User: The most distinctive residue at this site is a glutamate, sitting on a helix among greasy side chains. The target is a sulfurtransferase from Blochmannia, possibly one domain of it, and the binder is a nanobody.
Target sequence: MNQDKTNIITDLNGYLINTQDWNEKIAIKLAQSEGIILNSIHWKIIYFVRMFYQEYSMFPKIQTLINIIATQHNQKKGNSRYLIQLFPKKSVAQQIAKIAGLPKPKKCL
Starting nanobody: EVQLVESGGGVVQPGGSLRLSCVASRIIRRLNMIAWYRQTPGNQRDWLATISRRGNKQYADSVKGRFTVSRDNAKNTVYLQMNSLRPEDTALYYCRDLFHDYWGQGTLVTVSS
Which residue is that glutamate, and what meets it?

Model: It is target Glu55, counting straight along the chain, as for every position here. In CDR2 of the binder, Arg54 forms a salt bridge with it, Ser52 hydrogen-bonds to it, and the backbones of Arg53 and Arg54 bond to it too. Next door, target Tyr56 meets Asn32 and Met33 of CDR1 and Phe99 of CDR3, while target Phe48 and Met51 offer a greasy surface. All of this, including every binding effect below, comes from structure-based prediction; none of it has been measured.

User: Round 1 is S52V/L98Q, in CDR2 and CDR3. Would the variant bind weaker than the parent, or stronger?

Model: In the parent, Ser52 touches target Met51 and hydrogen-bonds to Glu55, while Leu98 packs against Phe48. Weaker, by the prediction, so the parent stays. The variant has no reliable modelled pose, so its new contacts are unknown. Perhaps polar Gln98 suits greasy Phe48 poorly, but the two edits can't be separated.

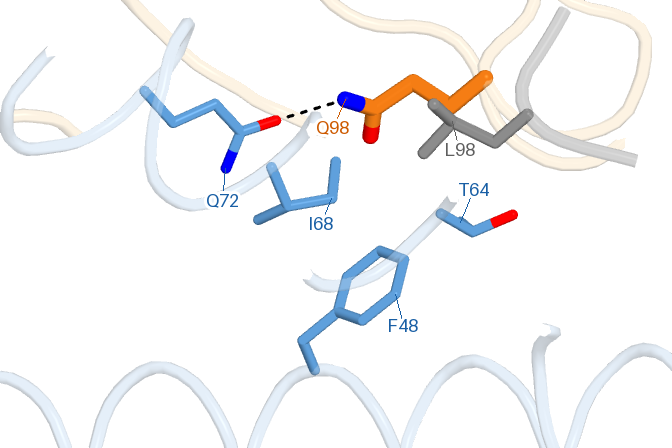
Close-up of L98Q, with the old side chain gray, the new one orange and target residues Phe48, Thr64, Ile68 and Gln72 blue. The close-ups each come from a single predicted structure, whose polar contacts are dashed; the discussion ignores those that don't recur across predictions.

User: Round 2 is N32A/S52R, in CDR1 and CDR2. Does it bind the target less well than the parent?

Model: Asn32 hydrogen-bonds to target Tyr56 and packs on it; Ser52 is the residue beside Met51 and Glu55. Yes, less well, according to the prediction, and neither edit is kept. Again the model can't place the variant dependably. Arginine is much bulkier than serine, so crowding at position 52 is one possible reason, though Ala32 may share the blame.

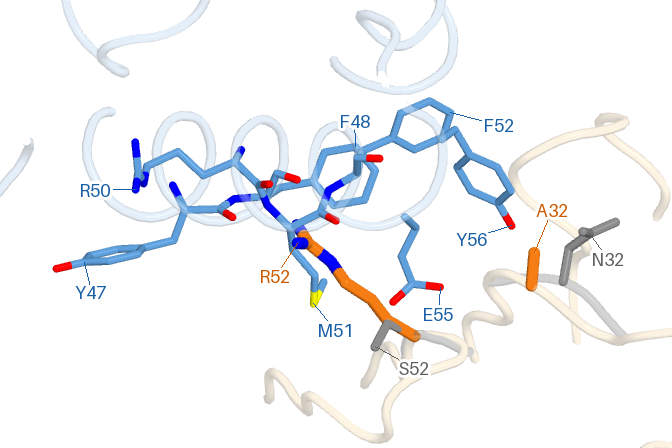
Close-up of N32A and S52R, the variant laid onto the earlier design's pose, with target residues including Met51, Glu55 and Tyr56.

User: Round 3 tries N32Y alone. Would that be a step backward for this binder?

Model: The residue being replaced is the same Asn32, with its hydrogen bond to target Tyr56. Yes, predicted binding worsens, and the asparagine stays. Tyrosine could in principle stack on Tyr56, but no trustworthy pose shows whether it does, so the contacts leave this result unexplained.

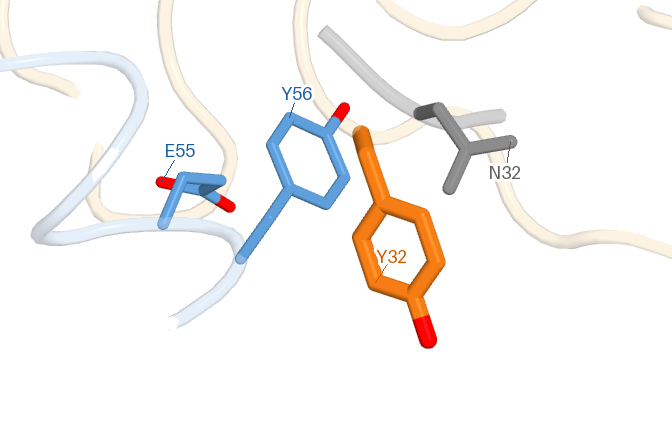
Close-up of N32Y beside target residues Glu55 and Tyr56.

User: Round 4 is R54Y/Q58F, both in CDR2. Would it disrupt binding to the target?

Model: Arg54 holds the salt bridge to target Glu55, and the side chain of Gln58 hydrogen-bonds to the backbone of target Lys44. Yes, binding is predicted to be disrupted, and the parent is unchanged. The new contacts can't be read with confidence. A likely factor is that tyrosine lacks the positive charge that answers Glu55, but Q58F could contribute as well.

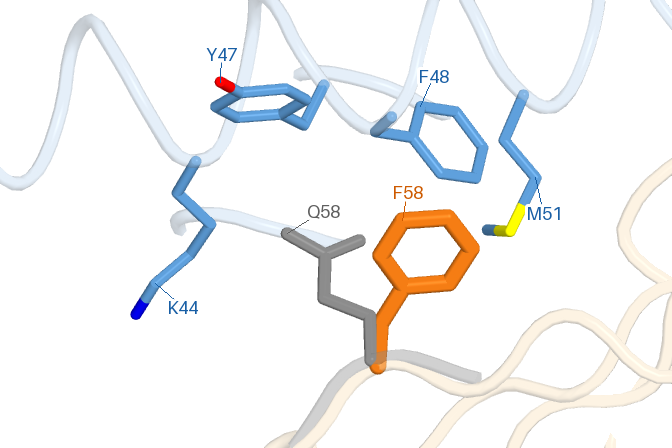
Close-up of Q58F, the variant laid onto the earlier design's pose, with target residues Lys44, Tyr47, Phe48 and Met51.

User: Round 5 is R96L, in CDR3. Is it affinity-enhancing, affinity-reducing or affinity-neutral?

Model: Arg96 only grazes target Thr64 and Asn67. The edit is predicted to be affinity-reducing, so arginine remains. No dependable pose exists for Leu96, but both neighbours are polar, and leucine gives up the charge and hydrogen-bonding groups that arginine could offer them. That may be the reason.

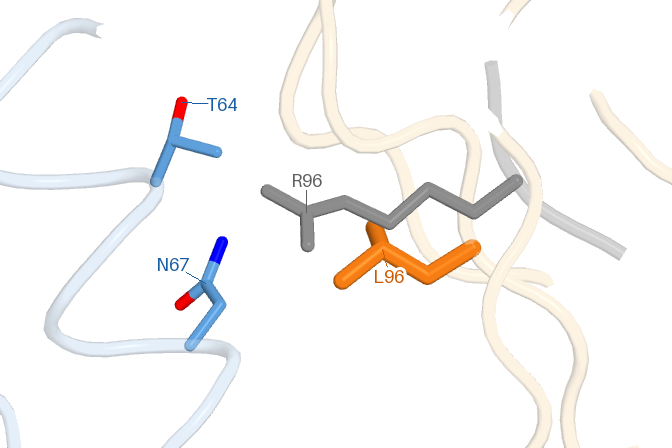
Close-up of R96L near target residues Thr64 and Asn67.

User: Round 6 is N32G/N56L, in CDR1 and CDR2. Does it help or hurt?

Model: Asn32 has its hydrogen bond to target Tyr56, and Asn56 packs on Met51. It helps, and by a large margin in the prediction, so both edits carry forward into a new parent. Leu56 still packs on Met51, while Gly32 merely skims Glu55 and Tyr56. Leucine is a greasier partner for methionine than asparagine is, which may be part of the gain, but the round doesn't show how the credit divides.

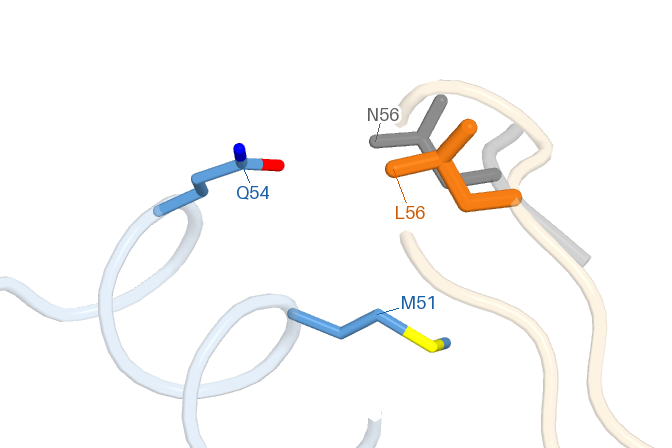
Close-up of N56L beside target residues Met51 and Gln54.

User: Round 7 adds Q58M/F99K, in CDR2 and CDR3. Weaker than the parent, or stronger?

Model: Gln58 bonds through its side chain to the backbone of target Lys44 and packs on that lysine; Phe99 packs on target Tyr56 and Met58. Stronger, the prediction says, and both edits are kept. The binder's new Met58 loses the hydrogen bond but now packs on Phe48 and Met51 as well as Lys44. Lys99 keeps only Tyr56. Greasy contact at position 58 plausibly helps, though the edits aren't tested apart.

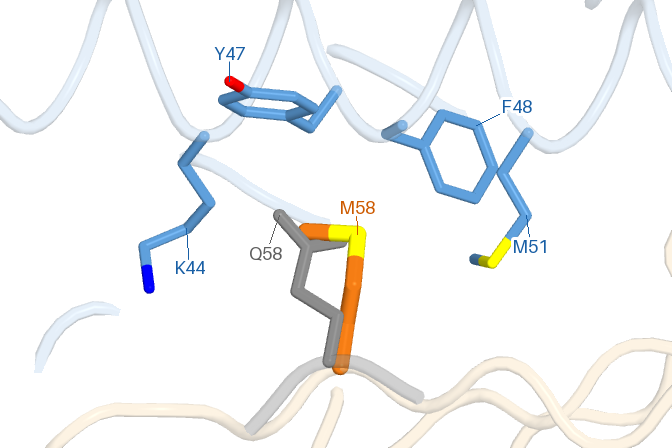
Close-up of Q58M with target residues Lys44, Tyr47, Phe48 and Met51.

User: Round 8 is G32R, back in CDR1. Does this variant bind less well than the parent?

Model: Gly32 has only faint contact with target Glu55 and Tyr56. No, it is predicted to bind better, and Arg32 joins the parent. The arginine forms a salt bridge with Glu55, hydrogen-bonds to that residue's backbone and packs on Tyr56. Opposite charges meeting is the likely reason. In the framework, Gln44 also gains hydrogen bonds to target Asn67 and Lys76.

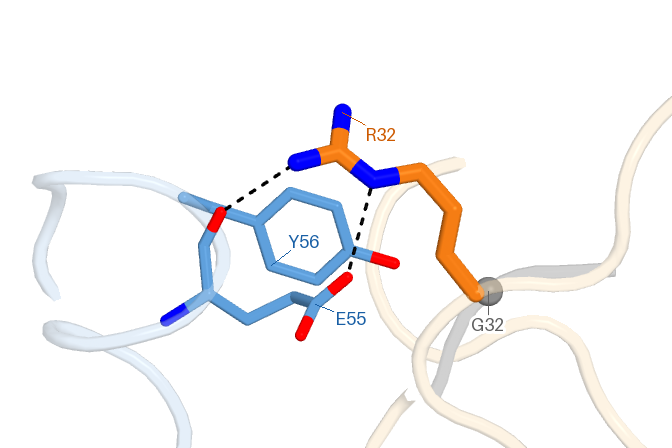
Close-up of G32R beside target residues Glu55 and Tyr56.

User: Round 9 is R32L, at the same position. Would it be a step backward?

Model: The starting point is Arg32 with its salt bridge to target Glu55 and its packing on Tyr56. Yes, a large one: predicted binding worsens sharply, and arginine stays. Leu32 still packs on Tyr56 but has nothing to offer Glu55. Since this is a single edit, the lost charge is a reasonable explanation.

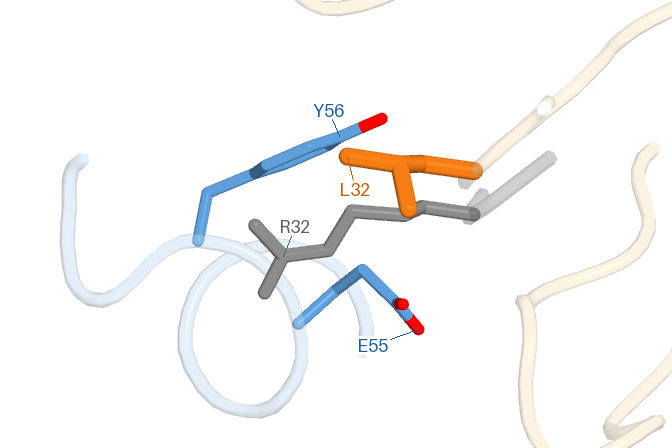
Close-up of R32L beside target residues Glu55 and Tyr56.

User: Round 10 is L98V/D101N, both in CDR3. Would it disrupt binding?

Model: Leu98 packs on target Phe48 and Phe52, and Asp101 forms a salt bridge with Lys61. Yes, the prediction has binding disrupted, and the parent holds. Val98 keeps both aromatic partners, but Asn101 has no steady contact, and Gln44 loses its bonds to Asn67 and Lys76. Asparagine has no charge to pair with Lys61, so D101N is the likelier culprit, though not a proven one.

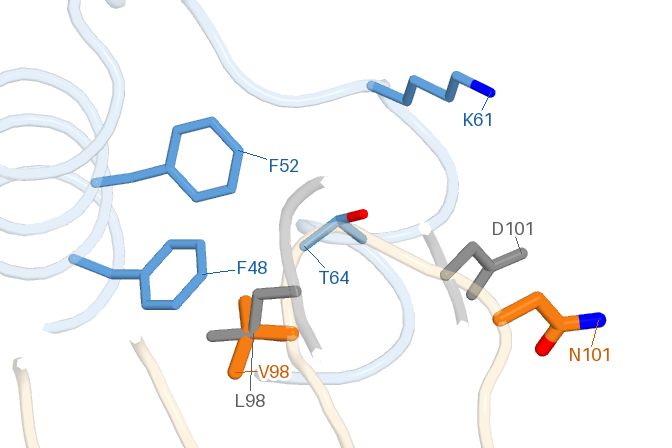
Close-up of L98V and D101N with target residues Phe48, Phe52, Lys61 and Thr64.

User: Round 11 is Y59N/K99S, in CDR2 and CDR3. Enhancing, reducing or neutral?

Model: Tyr59 bonds through its backbone to target Lys44, and Lys99 packs on Tyr56 and Met58. Strongly affinity-reducing, in the prediction; neither edit is adopted. Asn59 keeps the backbone bond, whereas Ser99 reaches only Tyr56. Asp97 gains a bond to Tyr56, but Gln44 again loses its partners. Serine's short side chain may cost some contact, yet the damage can't be assigned to one edit.

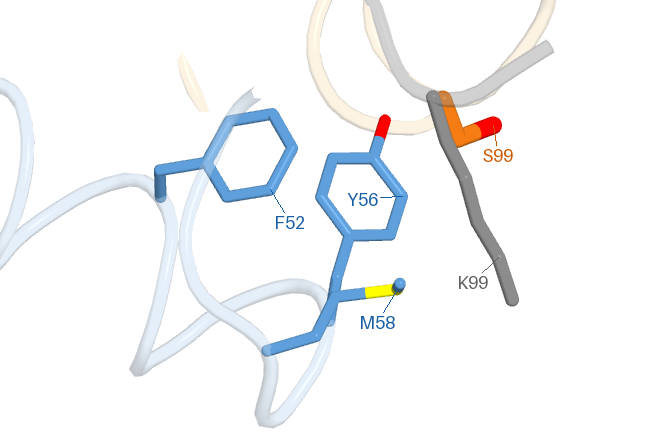
Close-up of K99S with target residues Phe52, Tyr56 and Met58.

User: Round 12 is R53I/L56F, both in CDR2. Does it help or hurt?

Model: Arg53 meets target Glu55 through a backbone hydrogen bond and a salt bridge, and Leu56 packs on Met51. Neither: predicted binding is about the same, and the parent isn't replaced. Ile53 keeps the backbone bond and packs on Glu55, while Phe56 lightly touches Met51 and Gln54. Perhaps losing one charge is tolerable because Arg32 still faces Glu55.

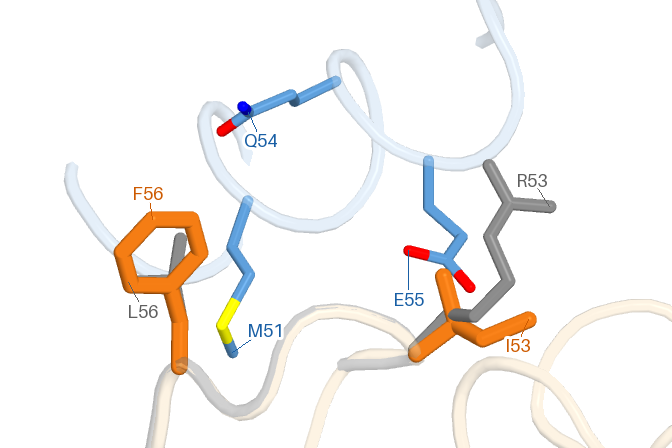
Close-up of R53I and L56F with target residues Met51, Gln54 and Glu55.

User: Round 13 is R54L/R96Y, in CDR2 and CDR3. Weaker than the parent, or stronger?

Model: In this parent, Arg54 just brushes target Gln54, and Arg96 hydrogen-bonds to Thr64. Weaker, most likely, so both arginines stay. Leu54 finds no steady partner, and Tyr96 skims Thr64 without the bond. Gln44 loses its bonds to Asn67 and Lys76 too. The missing polar contact at Thr64 may matter, but the two edits remain entangled.

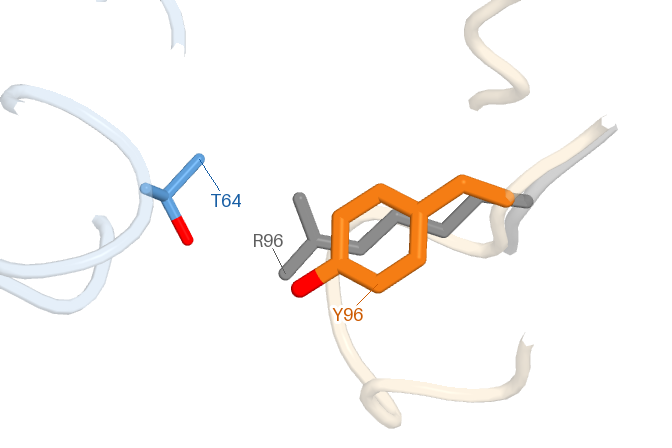
Close-up of R96Y beside target residue Thr64.

User: Round 14 is D101A alone, in CDR3. Does it bind less well than the parent?

Model: Asp101 is the residue paired with target Lys61. Yes, much less well in the prediction, and the aspartate is retained. Ala101 makes no steady contact with the target. With only one edit, losing the negative charge opposite Lys61 is the natural inference. Some framework backbone bonds, from Arg45 and Trp47 to Asn67, vanish as well.

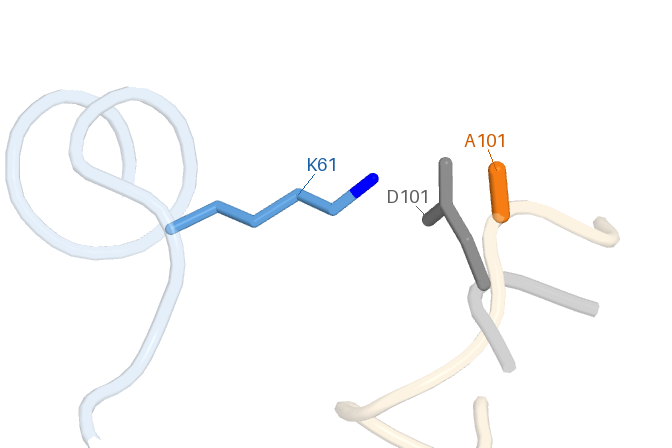
Close-up of D101A near target residue Lys61.

User: Round 15 is Y59L/D97N, in CDR2 and CDR3. Would it be a step backward?

Model: Tyr59 supplies the backbone bond to target Lys44, and Asp97 grazes Tyr56. Yes, binding is predicted to worsen greatly, and the parent stands. Leu59 has no steady contact, while Asn97 grazes Tyr56 just as before. Gln44 also lets go of Asn67 and Lys76. That points towards position 59, but it doesn't isolate it.

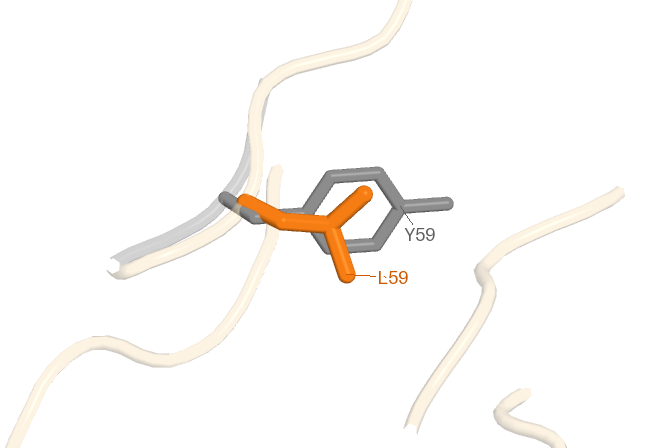
Close-up of Y59L, where no target residue is close enough to be drawn.

User: Round 16 is S52L/L56S, both in CDR2. Would it disrupt binding?

Model: Ser52 and Leu56 both pack on target Met51. Yes, severely, by the prediction, and neither edit survives. The whole pose shifts: Leu52 packs on Met51, Phe52 and Glu55, and Ser56 bonds to Glu55, but Arg32 loses its salt bridge there. The new contacts don't make up for that, perhaps because an important charge pair is gone.

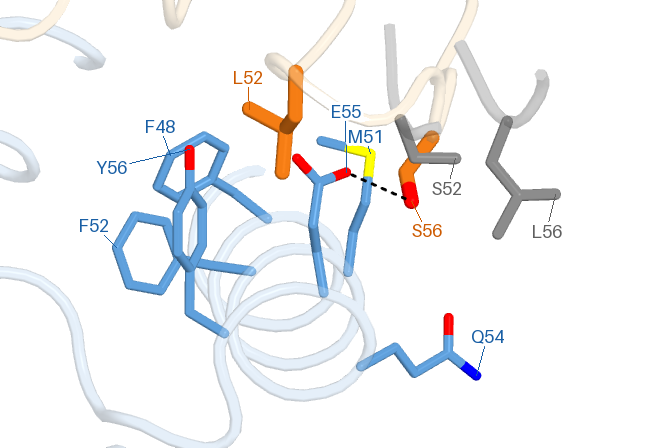
Close-up of S52L and L56S with target residues including Met51, Phe52, Gln54 and Glu55.

User: Round 17 is S52D/K57T, again in CDR2. Enhancing, reducing or neutral?

Model: Ser52 packs on target Met51, and Lys57 scarcely reaches it. Affinity-neutral, as predicted, so the parent is left as it is. Asp52 still packs on Met51 and Thr57 touches it as lightly as lysine does. Asp52 also puts a negative charge near Glu55, which should be unfavorable, yet no net cost appears. The contacts don't say why.

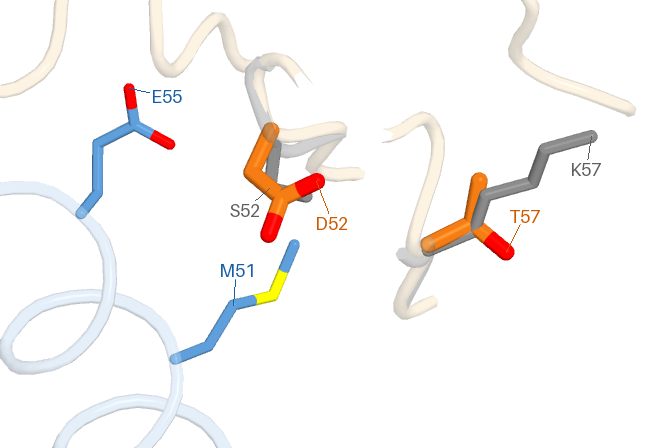
Close-up of S52D and K57T with target residues Met51 and Glu55.

User: Round 18 is M58W/Y59M, neighbours in CDR2. Does it help or hurt?

Model: The binder's Met58 packs on target Lys44, Tyr47, Phe48 and Met51, and Tyr59 bonds through its backbone to Lys44. It hurts, badly, in the prediction; the parent keeps both residues. Trp58 holds on to all but Lys44, while Met59 has no steady contact. Tryptophan's bulk may fit less well than methionine, but the change at 59 could equally be responsible.

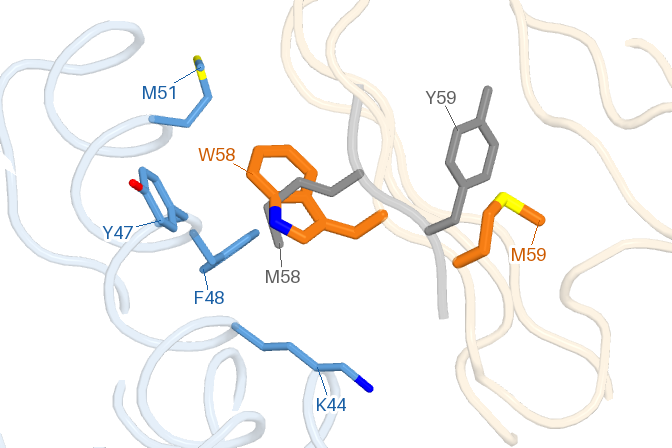
Close-up of M58W and Y59M with target residues Lys44, Tyr47, Phe48 and Met51.

User: Round 19 is D97Q/D101Q, both in CDR3. Weaker than the parent, or stronger?

Model: Asp97 grazes target Tyr56, and Asp101 has the salt bridge to Lys61. Weaker, and by a wide margin, the prediction says; both aspartates stay. Gln97 grazes Tyr56 as before, but Gln101 finds no steady partner. Glutamine is polar yet uncharged, so the lost pairing with Lys61 is the likelier reason.

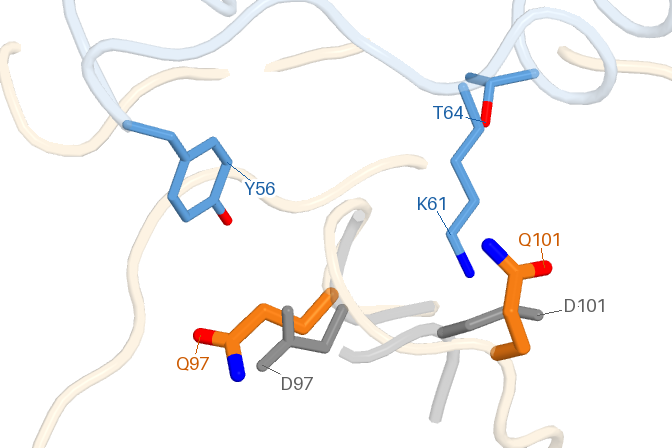
Close-up of D97Q and D101Q with target residues Tyr56, Lys61 and Thr64.

User: Which design stands as the best overall?

Model: The parent set in round 8. It differs from the start by N32R, N56L, Q58M and F99K, and is predicted to bind far better than the start.
Final nanobody: EVQLVESGGGVVQPGGSLRLSCVASRIIRRLRMIAWYRQTPGNQRDWLATISRRGLKMYADSVKGRFTVSRDNAKNTVYLQMNSLRPEDTALYYCRDLKHDYWGQGTLVTVSS

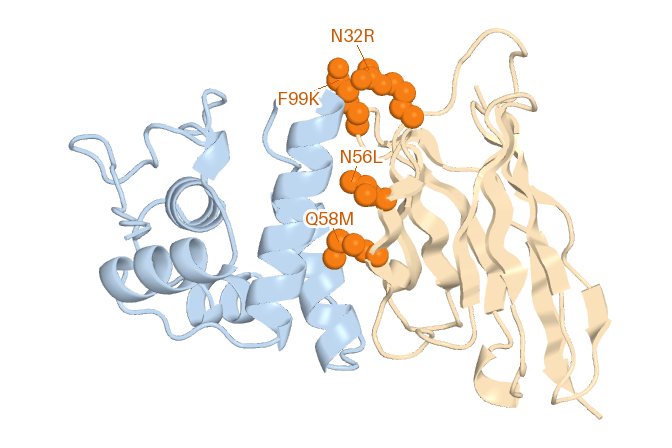
The whole final complex, target pale blue and binder pale orange, with the side chains that differ from the start as orange spheres.

User: So what does this target want from a binder?

Model: The predictions favor matched charges at two points. At position 32, a positive side chain answers target Glu55: arginine beats both glycine and leucine in single edits. At position 101, a negative one answers Lys61: alanine alone is costly, and asparagine and glutamine fall in losing pairs.

Between those points, the target's Phe48, Met51 and Phe52 favor greasy side chains of moderate size. Leucine at 56 and methionine at 58 arrive in winning pairs, and leucine at 98 is best left alone. Phenylalanine at 56 looks tolerable; serine there, and tryptophan at 58, appear only in losing pairs. Position 52 seems to prefer something small: serine works and aspartate passes, while valine, leucine and arginine all sit in losing pairs.

Keep Tyr59, since every replacement tried falls in a badly losing pair, even the one that preserves its backbone bond. Keep Arg96 near Thr64 as well. Lysine at 99 comes in with a winning pair, so its own share is unsettled. Above all, avoid trading away the charges that face Glu55 and Lys61, with one caveat: Arg53 can apparently be spared while Arg32 is in place.